User: The target is a tetratricopeptide repeat protein from an unclassified Hydrogenophaga, possibly just one domain: MQQDITAEALFGPLPINMDQLAQLFQAARAAGEGGQTLGQARKISARDLDALCNKAMALCDEERWQEAGLIALQLALHDPRNSRFLFLAGTCLQRMMEFQAAAGLFGLSSIDNEHPIVVFRMAECLAAASQFEPAREAFDACHEMCRGHLDLRDLQDACADALTKLTQH

The starting nanobody is: QVQLQESGGGLVQSGGSLRLSCAASRNLYDFINTGWYRQAPGNQRELVASIGKLGNTDYVDSVKGRFTISRDIAENTVYLQMNSLNPEDTAVYYCKGTSDWYYDINDYWGKGTQVTVSS

The predicted pose of the binder on its target:
């Protein structure tokens, strides 16, 4: 019989809300810079974190954004330099229309591994939060990152479309 | 897990109209771009029309003014209205969706629907 891993089994009780967790994550990331992660201190294996990430992704497939987001933020709290965990958390916040917080998480996700998809998501959230100049800068950066990559043509076009729309602001 | 299903193809006389539909199994907001491609026998598959997440559209020159791409986000469906059809439009038409989901770019294709325009 296959046992499902849960966030409560791995981390304990979930926090009260997403905004509080996102703020705690930013502080925890700053505090743990250069040192041992919370996951390492709690002796939680990278394999267990990845398994829980896959479960959170399955919740996203069911559009259960708040549940997935709480798991993703806890994952990021325990391994705050993991770009995939930060990306997943940002995605959930974006779908919950928490654009300022989502932009922050996508920004953190891009620090160690600049990835055009992450920059695009950050730009979308910045624009949705009415931060138009940072959004233009992010879309322009993403557009440049896509240059010469045929598999990124649709993403590059999405950046160009977004930049065109932003000229009206 | 993502499925795209085309419908609305068929046989039509030159000058006629057809409306193609592409039903997606996921929210259209999950795609950064959706669109229609076509392939005539012996040719490469070519872009016909696309619509981005923000609603911007693009068309190949040969269909501008005759074809209109649109979508209904509530029904997760993309449409291609084809007017003033001519025999050169005869092809299998494919729906394509491009996703930036799961930290990757992924392309999804429908199975295609035949459009045949007789003289």
């Amino acid at each position: 019989m296959q046992q499902d891993i849960t966030a409560e089994a791995l981390f304990g009780p979930l926090p009260i809300n997403m905004d509080q967790l996102a703020q705690l994550f930013q502080a925890a990331r700053a505090a743990g810079e250069g040192g041992q992660t919370l996951g390492q201190a709690r002796k939680i294996s990278a394999r267990d974190l990845d398994a829980l990430c896959n479960k959170a992704m399955a919740l996203c497939d069911e559009e259960r954004w708040q549940e997935a987001g709480l798991i993703a933020l806890q994952l990021a709290l325990h391994d705050p330099r993991n770009s995939r965990f930060l990306f997943l958390a940002g995605t959930c916040l974006q779908r919950m229309m928490e654009f300022q917080a989502a932009a922050g998480l996508f920004g953190l996700s891009s620090i160690d591994n600049e990835h055009p998809i992450v920059v695009f998501r950050m730009a979308e959230c910045l624009a949705a939060a009415s931060q138009f100049e940072p959004a233009r800068e992010a879309f322009d950066a993403c557009h440049e990152m896509c240059r010469g990559h045929l598999d990124l043509r649709d993403l590059q076009d999405a950046c160009a479309d977004a930049l065109t729309k932003l000229t009206q602001h | 897990q993502v499925q795209l299903q085309e419908s609305g193809g068929g046989l039509v006389q030159s000058g006629g109209s057809l409306r193609l539909s592409c039903a997606a199994s996921r929210n259209l907001y999950d795609f950064i771009n959706t669109g229609w491609y076509r392939q005539a026998p012996g040719n490469q598959r070519e872009l016909v029309a696309s619509i981005g997440k923000l609603g911007n559209t693009d068309y190949v020159d040969s269909v501008k003014g005759r074809f209109t791409i649109s979508r209904d986000i509530a029904e997760n469906t993309v449409y291609l209205q084809m007017n003033s059809l001519n025999p050169e439009d005869t092809a299998v038409y494919y729906c394509k969706g491009t996703s930036d989901w799961y930290y990757d770019i992924n392309d999804y294709w429908g199975k295609g629907t035949q459009v045949t325009v007789s003289s």

Where do they meet?

Reply: On a mostly helical surface, where the target's charged Asp61, Arg95, Arg121, Glu124 and Asp154 lie among nonpolar residues such as Phe87, Ile117 and Leu155. All three binder CDRs take part, and numbering is sequential along each chain. None of these binders has been made or tested, so every structure and outcome is a prediction.

User: What does p.Tyr29Trp do in CDR1?

Reply: The mutant is less likely to bind, by the model. Binder Tyr29 rests against the target's Arg95, whereas tryptophan only grazes it. The larger ring may fit poorly there.

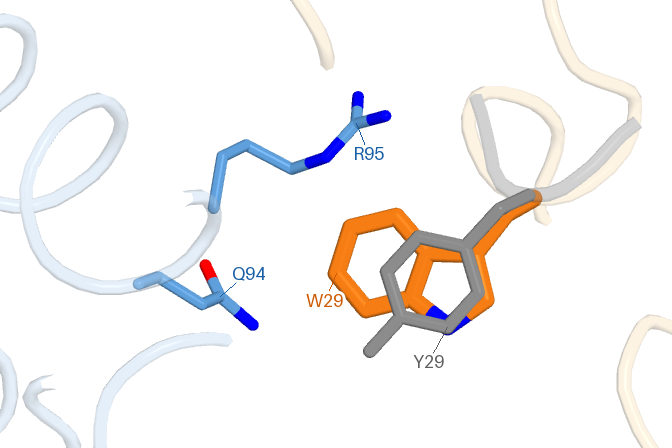
The p.Tyr29Trp edit near target Gln94 and Arg95, with the old side chain gray, the new one orange and target residues blue. Only one of the repeated predictions is pictured each time, with dashes for its possible hydrogen bonds; the text goes by what most predictions agree on, which may be fewer bonds.

User: And p.Tyr29Asp?

Reply: Predicted binding becomes far less likely. Aspartate could in principle pair with Arg95, but no reliable pose emerges. Charge apparently cannot replace tyrosine's packing surface.

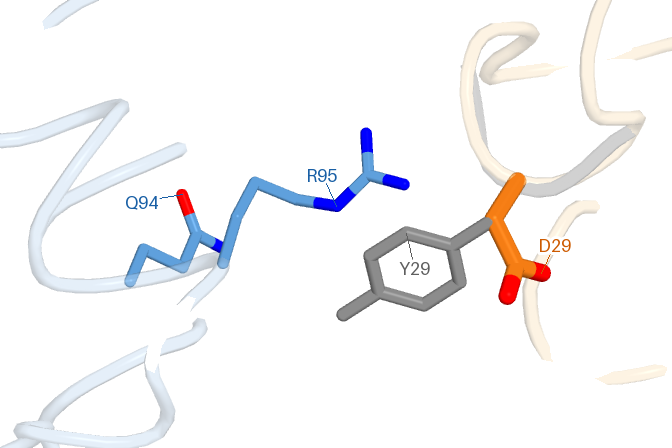
The p.Tyr29Asp mutant laid onto the earlier pose, beside target Gln94 and Arg95.

User: What about p.Tyr103Gly in CDR3?

Reply: By the model, it is less likely to bind. Tyr103 lies against target Ser83, Arg84, Phe87, His115 and Val118 and hydrogen-bonds to Asn113. Glycine, lacking a side chain, probably leaves that patch unfilled, and binder Ile105 also loses target Leu155.

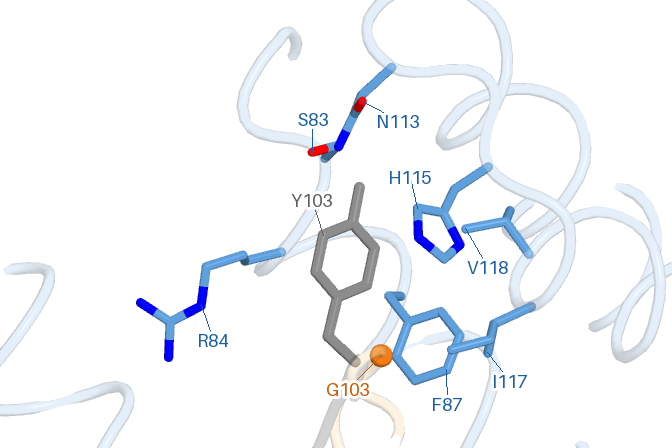
The p.Tyr103Gly edit among target Arg84, Phe87, His115 and Val118.

User: How do p.Lys53Arg and p.Asn56Val fare together in CDR2?

Reply: This mutant is more likely to bind, by the model, and becomes the baseline. Arg53 keeps lysine's salt bridge to target Glu124 and adds packing against it. Valine gives up asparagine's hydrogen bond to target Asp161 but rests against both Asp161 and Lys165. Broader packing may help, though neither edit can be credited alone.

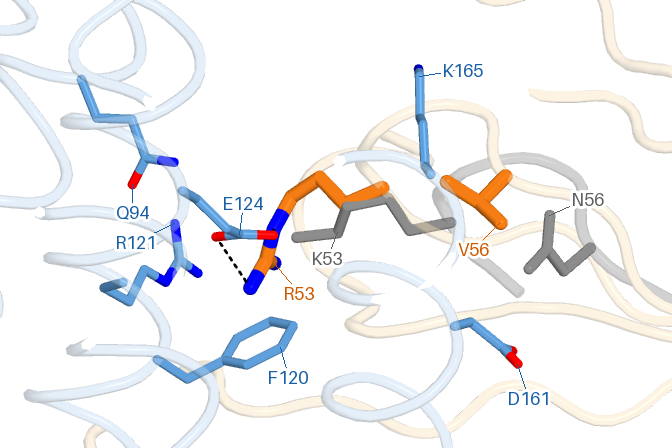
The p.Lys53Arg and p.Asn56Val edits near target Arg121, Glu124, Asp161 and Lys165.

User: What happens with p.Leu54Tyr, between those two?

Reply: The model makes binding much less likely. Leu54 touches target Glu124, and its backbone hydrogen-bonds to Lys165. Tyrosine instead reaches Gln94, Met97 and Phe99, while binder Thr98 loses target Asp154. The ring seems to push the binder into another pose.

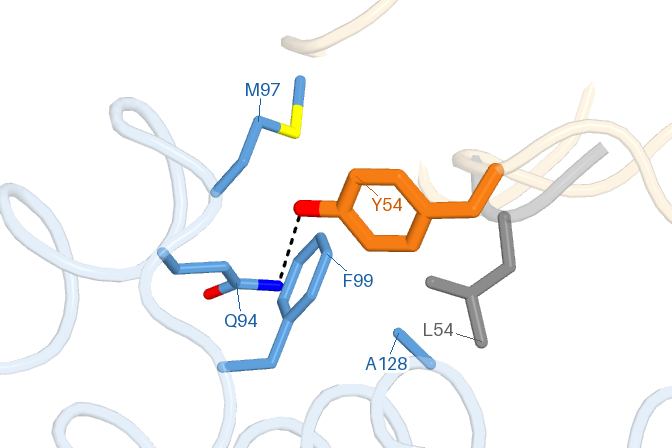
The p.Leu54Tyr edit near target Gln94, Met97 and Phe99, with the old binder laid onto the new pose.

User: And p.Tyr29Ile?

Reply: It is about as likely to bind in the model, so the baseline stays. Isoleucine leans on target Arg95 as tyrosine does, suggesting that a moderately sized hydrophobic side chain suffices, aromatic or not.

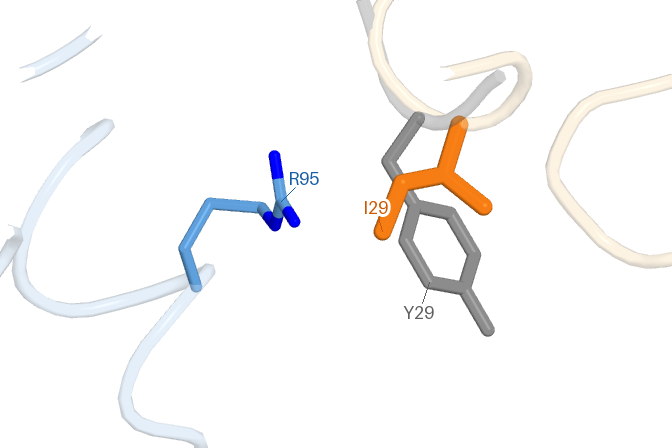
The p.Tyr29Ile edit beside target Arg95.

User: What about p.Asp58Gly with p.Asp100Asn?

Reply: The pair is far less likely to bind, by the model, which finds no dependable pose. Removing Asp58 in CDR2 should ease repulsion from target Asp161, but neutralizing Asp100 in CDR3 forfeits a salt bridge to target Arg121. That loss is a plausible cause, although the edits are not separated.

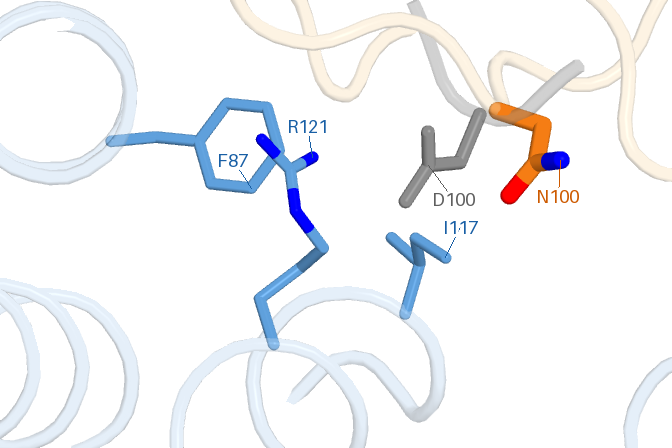
The p.Asp100Asn edit near target Phe87, Ile117 and Arg121.

User: What does p.Asp100Glu do?

Reply: It makes predicted binding less likely. Glutamate retains the Arg121 salt bridge and Ile117 contact, but brings its negative charge near target Glu124, against which binder Arg53 and Leu54 stop packing. Length appears to matter as well as charge.

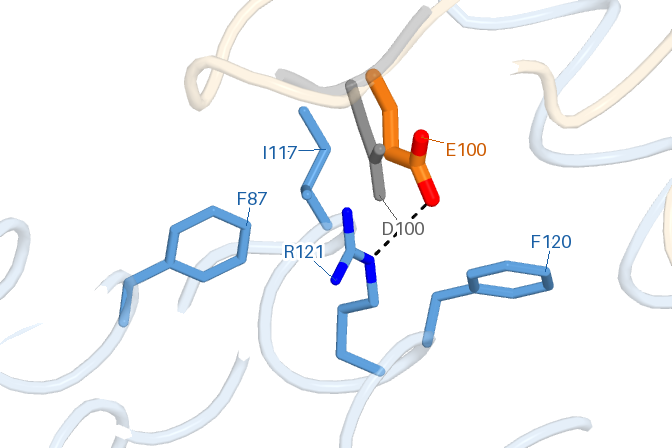
The p.Asp100Glu edit near target Ile117, Phe120 and Arg121.

User: And p.Val56Gln?

Reply: The modelled likelihood of binding is essentially unchanged, and valine stays. Glutamine lies against the same target residues, Asp161 and Lys165, so this position does not seem to require a hydrophobic side chain.

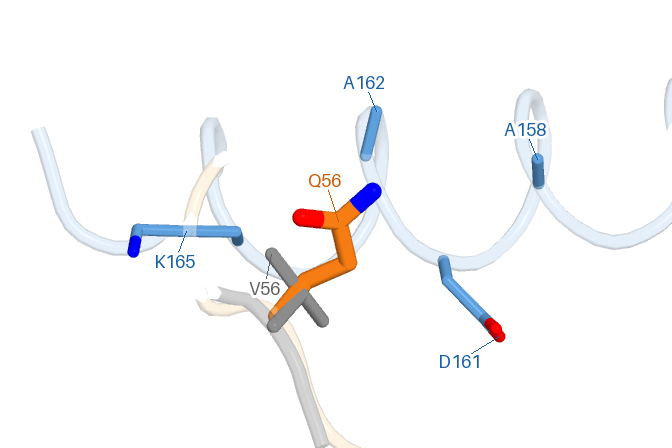
The p.Val56Gln edit beside target Asp161 and Lys165.

User: How about p.Tyr29Phe with p.Tyr103Ser?

Reply: This mutant is less likely to bind, according to the model. Phe29 preserves the contact with target Arg95, but Ser103 only brushes the patch that tyrosine covers, and binder Ile105 again loses target Leu155. The resemblance to the glycine mutant points toward position 103, without proving it.

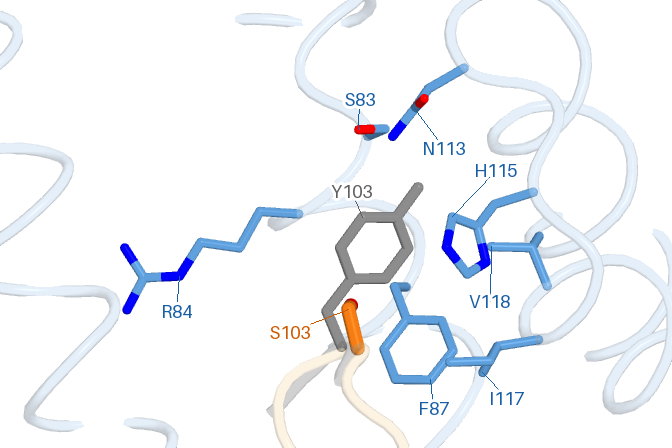
The p.Tyr103Ser edit among target Arg84, Phe87, His115 and Val118.

User: What does p.Trp101Ile do in CDR3?

Reply: Binding becomes more likely, by the model, and the edit joins the baseline. Tryptophan sits against target Cys60 and Thr91, while isoleucine only skims Trp65, Phe87 and Arg121. However, binder Tyr102 gains contact with Cys60 and a hydrogen bond to the backbone of Met57. The smaller residue may let its neighbor settle in.

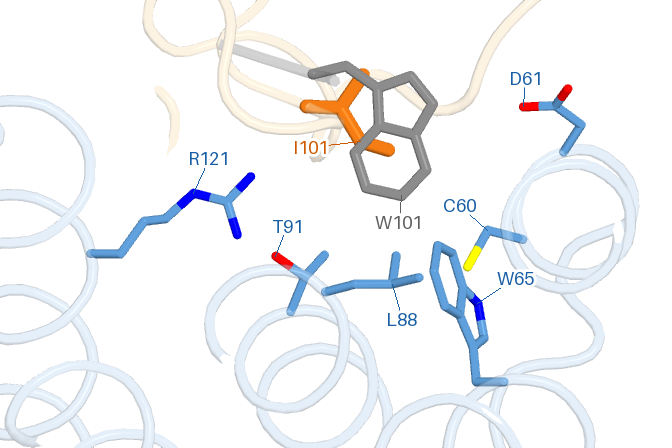
The p.Trp101Ile edit near target Cys60, Trp65, Thr91 and Arg121.

User: And p.Lys96Arg with p.Asp100Pro, both in CDR3?

Reply: Together they are much less likely to bind in the model. Arg96 maintains the salt bridge to target Asp154. Pro100 loses the Ile117 contact and holds Arg121 by a backbone hydrogen bond instead of a salt bridge. Lost charge or a stiffer loop could be responsible, but the arginine cannot be excluded.

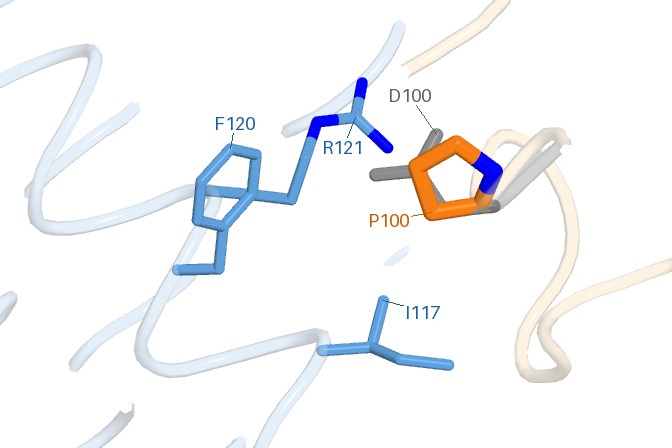
The p.Asp100Pro edit near target Ile117, Phe120 and Arg121.

User: What about p.Ile101Leu?

Reply: The model rates it about equally likely to bind, so isoleucine remains. Leucine also makes only glancing contacts, suggesting that either shape leaves enough room. Binder Asn27 and Tyr29 lose target Arg95, and the contacts do not explain why that costs so little.

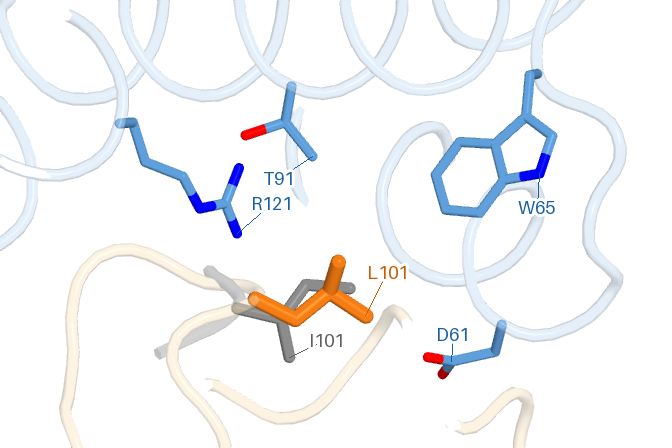
The p.Ile101Leu edit near target Asp61, Trp65, Thr91 and Arg121.

User: How do p.Asn27Trp and p.Leu54Ile fare?

Reply: By the model, they leave the binder far less likely to bind. In CDR1, Trp27 still touches target Arg95 but lacks asparagine's hydrogen bonds to it and Glu63. Ile54 trades the Glu124 contact and the backbone hydrogen bond to Lys165 for packing against Ala162 and Lys165. Either loss could matter.

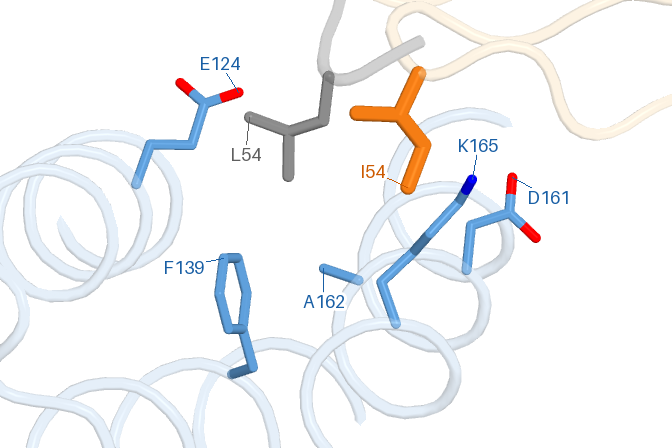
The p.Leu54Ile edit near target Glu124, Ala162 and Lys165.

User: And p.Asp30Gly in CDR1?

Reply: Predicted binding is much less likely. Asp30 forms a salt bridge with target Arg95, whereas glycine makes no lasting contact, and binder Asn27 stops packing against that arginine. The charge pair probably anchors the loop, which glycine may also loosen.

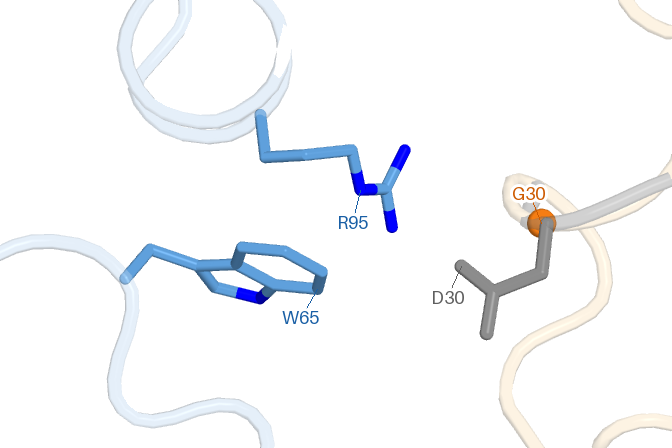
The p.Asp30Gly edit near target Trp65 and Arg95.

User: Which design is best overall?

Reply: The baseline carrying p.Lys53Arg, p.Asn56Val and p.Trp101Ile. It has a confidently predicted interface and, by the model, is more likely to bind than the starting nanobody: QVQLQESGGGLVQSGGSLRLSCAASRNLYDFINTGWYRQAPGNQRELVASIGRLGVTDYVDSVKGRFTISRDIAENTVYLQMNSLNPEDTAVYYCKGTSDIYYDINDYWGKGTQVTVSS

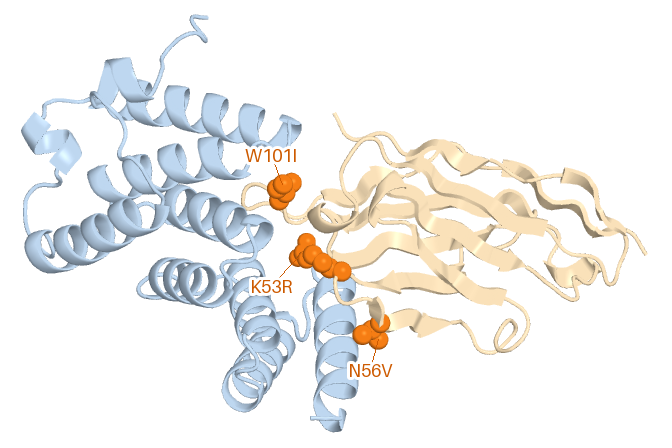
The final complex, with the target pale blue, the binder pale orange and side chains that differ from the start as orange spheres.

User: So what does this target want from a binder?

Reply: The predictions favor aspartates at binder positions 30 and 100, paired with target Arg95 and Arg121, and tyrosine at 103 covering the Phe87 patch. They favor tyrosine or isoleucine at 29, leucine at 54, and isoleucine or leucine at 101, beside a well-seated Tyr102. Arg53, facing target Glu124, does well with valine or glutamine at 56. Binder Arg26 and Lys96 also form salt bridges, to target Asp61 and Asp154, though neither is varied alone.

The predictions argue against tryptophan at 29 or 101, aspartate at 29, tyrosine at 54, a longer acid at 100, and stripping the side chain from 30 or 103.